Interviewer: The starting design is an antibody Fv against a Baoshanvirus oxidoreductase.

Target: MEELKSLKEVEVEKDSQDNLILFISQNNCGKCTVLEFGIPSYMDALELDIPVAHINIDDLEEGRELAEDYYELTSTPTLIAYKKGEQVGRQNSVEGIQQLDALVKDLGISLS

Starting design: VH: EVQLLESGGDLIQPGGSLRLSCAASGVNLEYQDLSWVRQAPGKGLEWVSIIRVLGKTNYADSVKGRFTISRDNSKNTLYLQMHSLRAEDTAVYYCARVRHNNTLKVWGKGTTVTVSS VL: DIVMTQSPSFLSASVGDRVTITCRASQGISKQLAWYQQKPGKAPKLLIQAADTLESGVPSRFSGSGSGTEFTLTISSLQPEDFATYYCQQTSLGTITFGQGTKVEIK

Folding the sequences together gives this model.
């Protein structure tokens, strides 16, 4: 999972990957902590090689408010799936593995 | 509150050039995807161009090679430079903020371009 | 190069009617479709994103459905303020493509 510190780094990563999942978290977010460890385990268990970028909006160089506006955040954790730099799926208030399944399907990737 | 205000629409002869501006307030345009959409009188919406956060641009085939989208971050302003104008370019031109899901929620009021001899 | 085709192009309806507008994509776009309302002299207003998700502040009489290539906007009970032109838009590619519009007029 690639740890990023700026919105511009996210845009570079988004444009450089055929598939990308963006994980958006914030401080003092228990569900975010669960997903931070859960996403790598999910990818390993299903033998998925999907790039994942992670940002914590409290640690961004551009500041929290710009990130909240840019991604139109209503909750964290939020996961966004990009195919060739275009959003193809989004999950707000992620609580479980089934929401990851939905994003992987949005990328057009078969789950076995 | 995010607001977009277009300007620079005018009456111009075929073959002429014109630059439209879209001034933004309540948002830093440097970190926005931005688009121009036009509407000919009595016609539907037609996408014109988009500029992404890192400066990647794309254009509708009908304007490719004649129109250039750009932004000036120091003035918080989006531009559409139009060359080789034709009668079919007559329209109201809107600027809009593009969400990550490619929807257009925040629109300007529009500026009118009339190409007539 | 996705072509968005709306039907009908024009319909006449009365207050209280159920109105259905269809949008067809020339290729599969999953649920990557938006609906807009436009009144004369105004900029378009986003109503629905992701085929079926209402934007904040949009009345619940508006609903959207569909996936793949066929999509529907429904107004369950037409109100006087709903007489407008409606556009669908694909959100699947780096380009943006609108349908040709559906004008809803009072009967």

How does it sit?

Designer: Structures and binding changes alike are computed here, not measured. HC and LC mark the binder's heavy and light chains, each numbered sequentially. HC Arg52, Arg97 and Arg99 form salt bridges with target Glu86, Asp69 and Glu72, respectively. HC Tyr31, Val53, Leu54 and His100 rest against the target's helices, while LC Gln32 and Gly94 hydrogen-bond to a strand.

Interviewer: Does HC Arg99→Val increase binding, decrease it or leave it unchanged?

Designer: Predicted binding decreases. Valine lacks the reach and charge to pair with target Glu72, a likely cause, though the variant cannot be placed reliably.

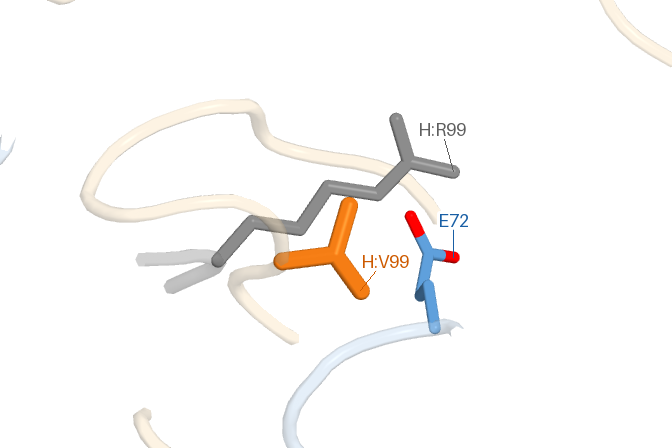
HC Arg99→Val beside target Glu72, with the old side chain gray, the new one orange and the target blue. Dashes in these pictures mark polar contacts in a single prediction; some don't hold up in repeat predictions, and the text doesn't count them.

Interviewer: How would HC His100→Gln change the interaction?

Designer: It is expected to strengthen it. Glutamine keeps histidine's hydrogen bonds to target Tyr70 and Tyr82 and adds one to Lys14. Its flexible amide probably reaches these partners more easily than a ring. This variant becomes the parent sequence.

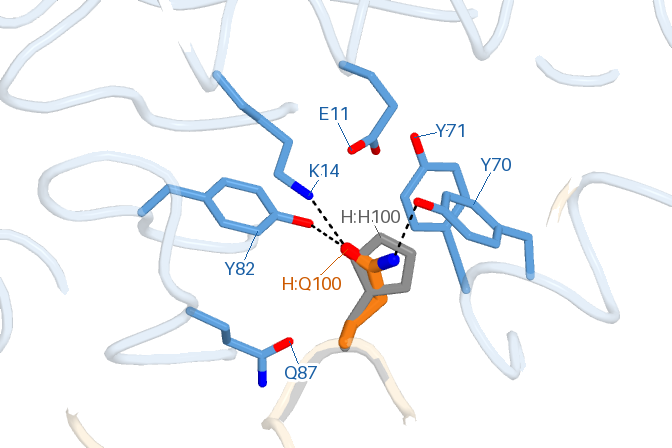
HC His100→Gln among target Lys14, Tyr70, Tyr71 and Tyr82.

Interviewer: Is HC Asn28→Ser + HC Glu30→Lys predicted to strengthen or weaken binding?

Designer: Predicted to strengthen it, so both carry forward. Serine grazes target Glu65, while lysine gives up glutamate's salt bridge to target Lys8. HC Tyr31 trades target Lys8 for Glu65, HC Val53 gains target Leu7, and HC Arg52 loses its bridge. Better packing may outweigh the losses, but neither mutation can be credited alone.

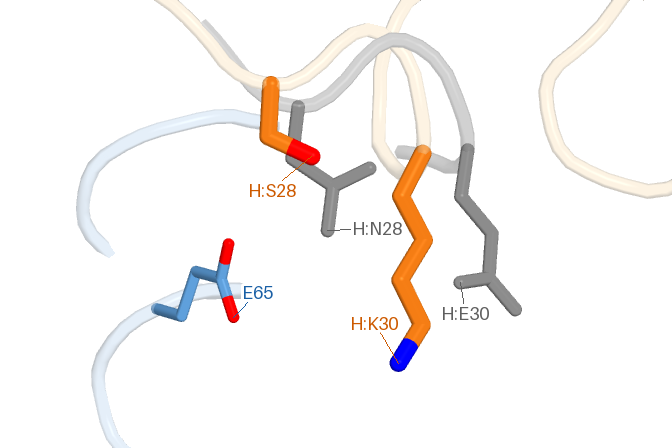
HC Asn28→Ser + HC Glu30→Lys with target Glu65, the old binder overlaid on the new pose.

Interviewer: Would HC Asp33→Gln + HC Lys105→Tyr compromise the hold?

Designer: Unlikely; the modelled hold tightens greatly. Glutamine settles against target Tyr70, which aspartate only brushes, and tyrosine makes a faint new contact with target Glu72. Nearby contacts return, including HC Gln100's bond to target Lys14. Removing a negative charge near an acidic surface may help, though the contributions aren't separated. Both join the parent sequence.

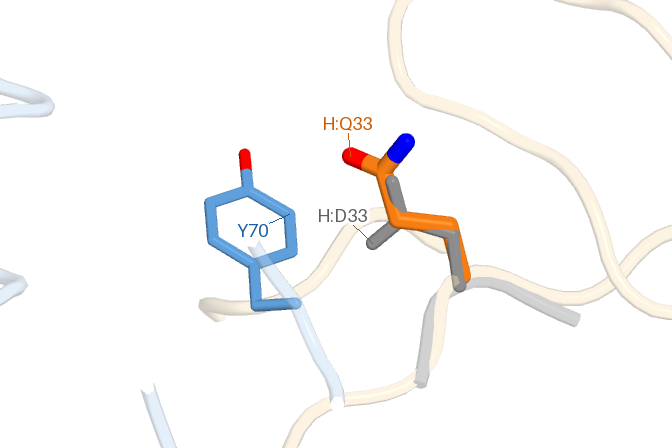
HC Asp33→Gln beside target Tyr70.

Interviewer: I only have budget for variants that improve binding. Does HC Gln32→Pro + LC Gln32→Arg qualify?

Designer: It doesn't; predicted binding falls sharply. Proline loses glutamine's hydrogen bond to the target Asp69 backbone, and arginine swaps contact with target Val88 for a salt bridge to Glu86. The binder shifts, and despite new packing around proline, HC Tyr31 leaves target Leu7, Glu65 and Leu66.

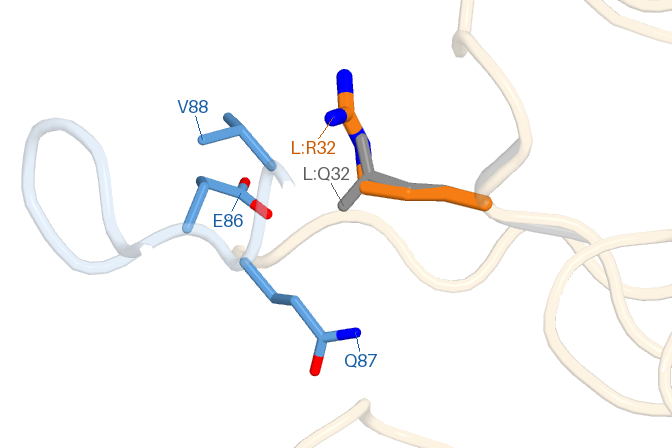
LC Gln32→Arg near target Glu86, Gln87 and Val88, the old binder overlaid on the new pose.

Interviewer: Suppose LC Lys31→Arg were introduced. What would happen?

Designer: Little change is predicted. Both side chains are positive, and neither steadily touches the target. The parent sequence stays.

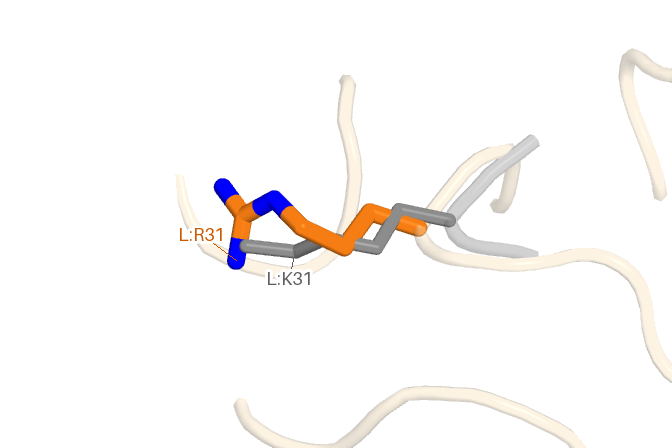
LC Lys31→Arg, with no target residue close enough to draw.

Interviewer: How would you classify the effect of LC Ser30→Leu + LC Gln32→Arg?

Designer: A large predicted decrease, with no dependable placement. The serine has no steady partner, whereas the glutamine lies against target Val88. Arginine may suit that nonpolar neighbor poorly, but it hasn't appeared alone.

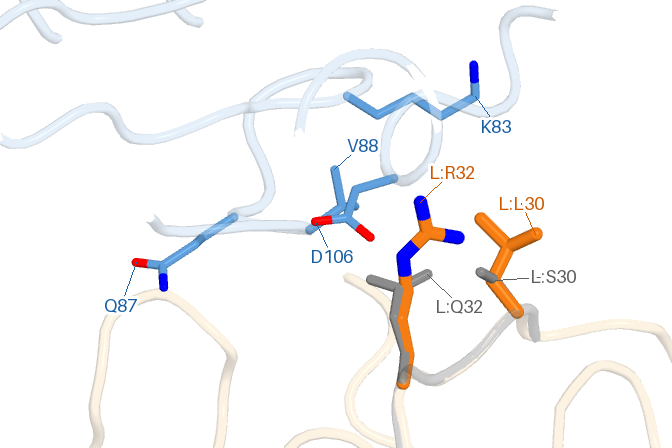
LC Ser30→Leu + LC Gln32→Arg overlaid on the earlier pose, near target Lys83, Gln87, Val88 and Asp106.

Interviewer: How would HC Tyr31→Leu + LC Gly94→Ser change the interaction?

Designer: It is expected to weaken it greatly. Tyrosine spans target Leu7, Glu62, Glu65 and Leu66, a patch leucine may not cover. Serine also adds bulk where glycine skims target Glu86. The variant's pose is uncertain, so either could matter.

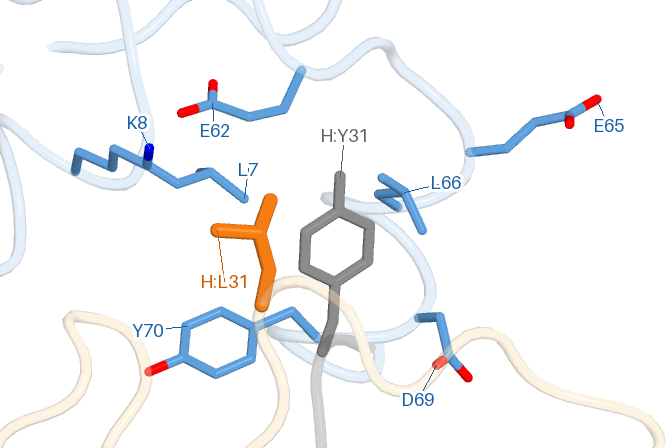
HC Tyr31→Leu among target Leu7, Glu62, Glu65 and Leu66.

Interviewer: Is LC Thr91→Ser + LC Leu93→Gly predicted to strengthen or weaken binding?

Designer: Neither; predicted binding stays about the same. Trimming these side chains removes only leucine's glancing contact with target Glu86, suggesting they contribute little. Neither mutation is kept.

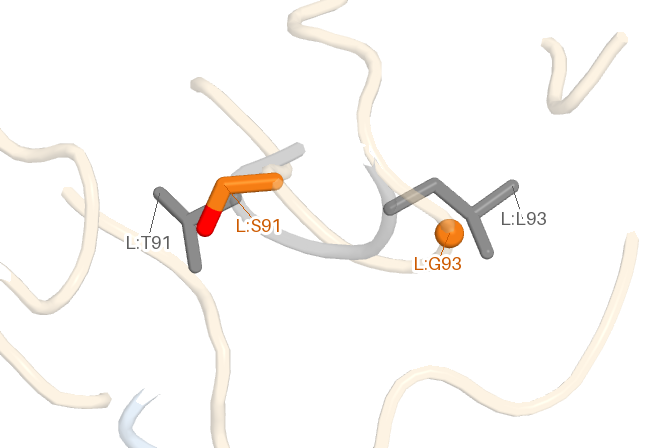
LC Thr91→Ser + LC Leu93→Gly, with no target residue close enough to draw.

Interviewer: Would HC Gln100→Ser + HC Asn101→Leu compromise the hold?

Designer: Yes, severely, in the prediction. Both original residues touch target Gln87, but the variant sits differently, with serine bonding to target Glu11 and leucine against target Leu7 and Glu62. Serine is probably too short to reproduce glutamine's bonds to target Lys14 and Tyr82, though leucine could also drive the move.

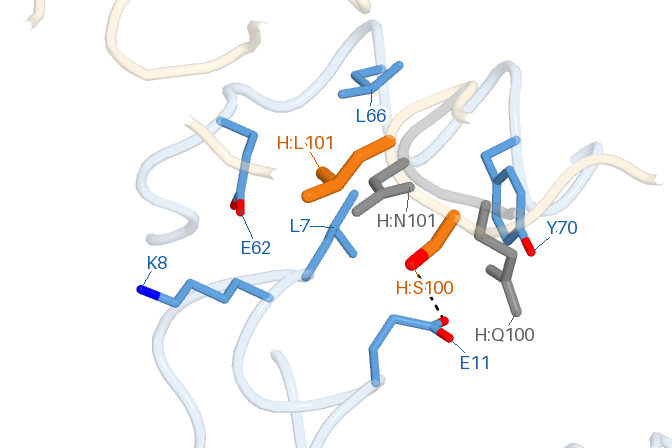
HC Gln100→Ser + HC Asn101→Leu near target Leu7, Glu11, Glu62 and Tyr70, the old binder overlaid on the new pose.

Interviewer: Does HC Gln32→Pro alone earn a place in my budget?

Designer: It doesn't; computed binding drops steeply. Proline touches target Asp69 but cannot donate a hydrogen bond to its backbone, and may constrain the loop. A new bond from HC Tyr105 to target Glu72 apparently cannot compensate.

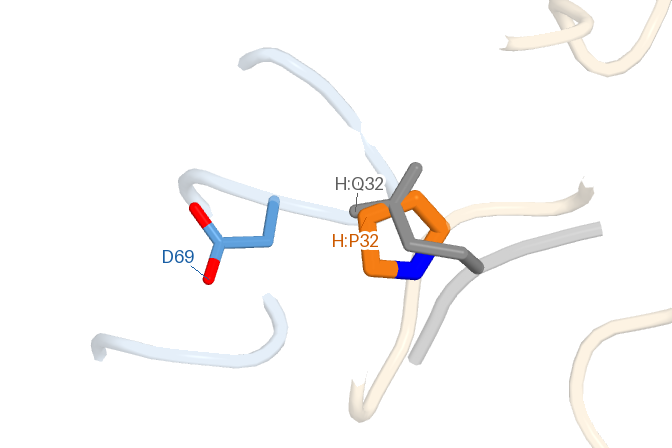
HC Gln32→Pro beside target Asp69.

Interviewer: Suppose HC Arg99→Phe were introduced. What then?

Designer: Predicted binding weakens greatly, and no clear pose emerges. Like valine, phenylalanine cannot form the salt bridge to target Glu72, which suggests that bulk is no substitute for charge.

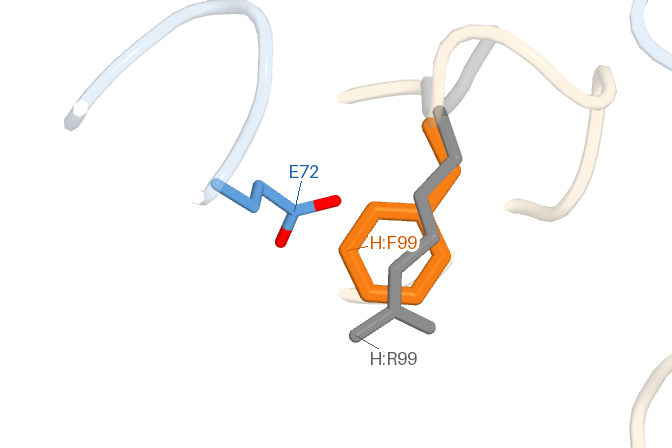
HC Arg99→Phe overlaid on the earlier pose, beside target Glu72.

Interviewer: With HC Arg52→Leu + HC Asn101→Tyr, is binding increased, decreased or unchanged?

Designer: Greatly decreased in the prediction. In the current parent sequence, this arginine again pairs with target Glu86, which leucine cannot do. Tyrosine might also crowd target Gln87, where asparagine fits. Without a trustworthy pose, both remain inferences.

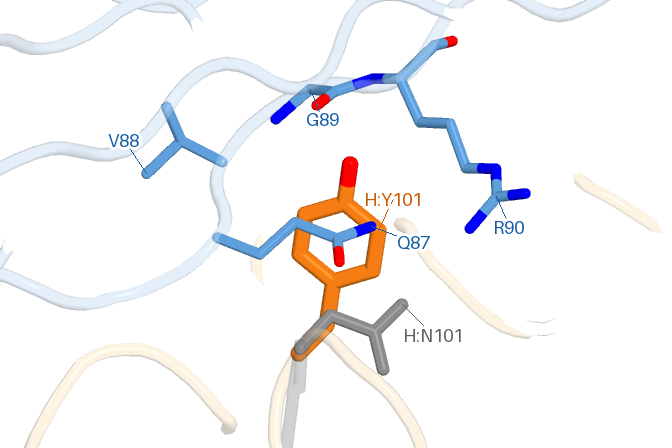
HC Asn101→Tyr overlaid on the earlier pose, near target Gln87, Val88, Gly89 and Arg90.

Interviewer: How would HC Tyr31→Ala + LC Leu93→Tyr change the interaction?

Designer: It is expected to become much weaker, with the placement unresolved. Alanine removes the ring covering target Leu7 and Leu66, a plausible cost, but the larger LC side chain near target Glu86 could contribute.

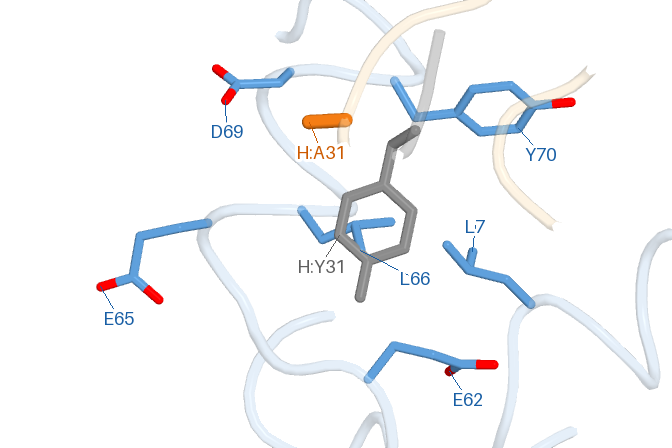
HC Tyr31→Ala among target Leu7, Glu62, Glu65 and Leu66.

Interviewer: Is HC Tyr31→Phe + HC Val53→Met predicted to strengthen or weaken binding?

Designer: Predicted to weaken it greatly. Phenylalanine lacks tyrosine's hydroxyl, and methionine may overfill valine's space among target Leu7, Glu11 and Tyr70. No reliable structure distinguishes these explanations.

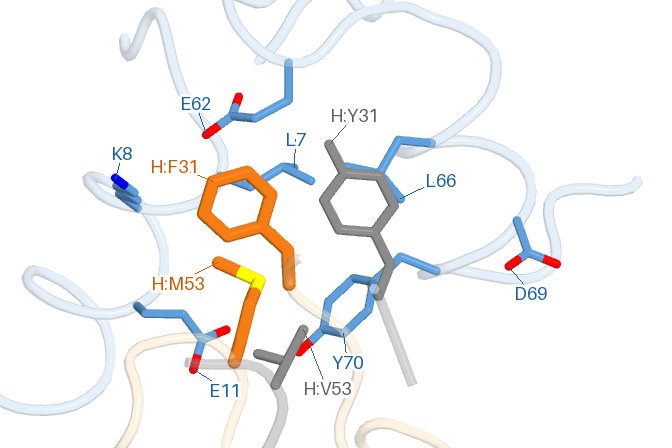
HC Tyr31→Phe + HC Val53→Met near target Leu7, Glu11, Leu66 and Tyr70.

Interviewer: Which design comes out best?

Designer: The one carrying HC Asn28→Ser + HC Glu30→Lys + HC Asp33→Gln + HC His100→Gln + HC Lys105→Tyr. Its predicted binding is far better than the starting design's, and its interface is modelled with confidence.

Final design: VH: EVQLLESGGDLIQPGGSLRLSCAASGVSLKYQQLSWVRQAPGKGLEWVSIIRVLGKTNYADSVKGRFTISRDNSKNTLYLQMHSLRAEDTAVYYCARVRQNNTLYVWGKGTTVTVSS VL: DIVMTQSPSFLSASVGDRVTITCRASQGISKQLAWYQQKPGKAPKLLIQAADTLESGVPSRFSGSGSGTEFTLTISSLQPEDFATYYCQQTSLGTITFGQGTKVEIK

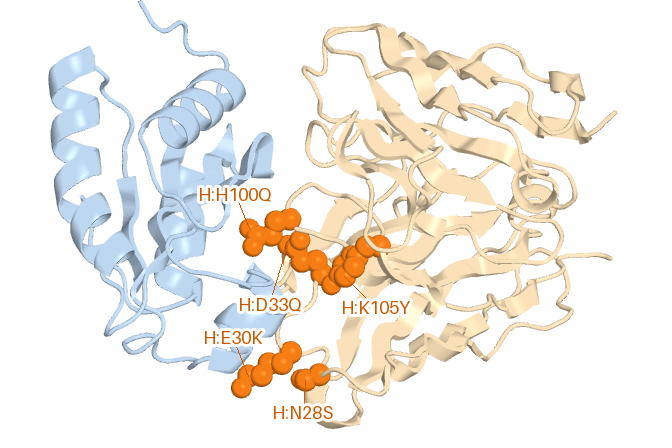
The final complex, target pale blue and binder pale orange, with side chains that differ from the start as orange spheres.

Interviewer: What does this target want from a binder?

Designer: The predictions favor arginines at HC 52 and 99 facing target Glu86 and Glu72, and neutral amides around target Tyr70. There, HC Gln33 supplies packing, HC Gln32 bonds to the target Asp69 backbone, and HC Gln100 links target Lys14, Tyr82 and the Tyr70 backbone.

They also favor tyrosine at HC 31 and compact valine at HC 53 against the helices, with LC Gln32 and HC Asn101 along the strand. The evidence for these, as for HC 33 and 52, comes from paired mutations. The clearest things to avoid are proline at HC 32 and nonpolar replacements for HC Arg99.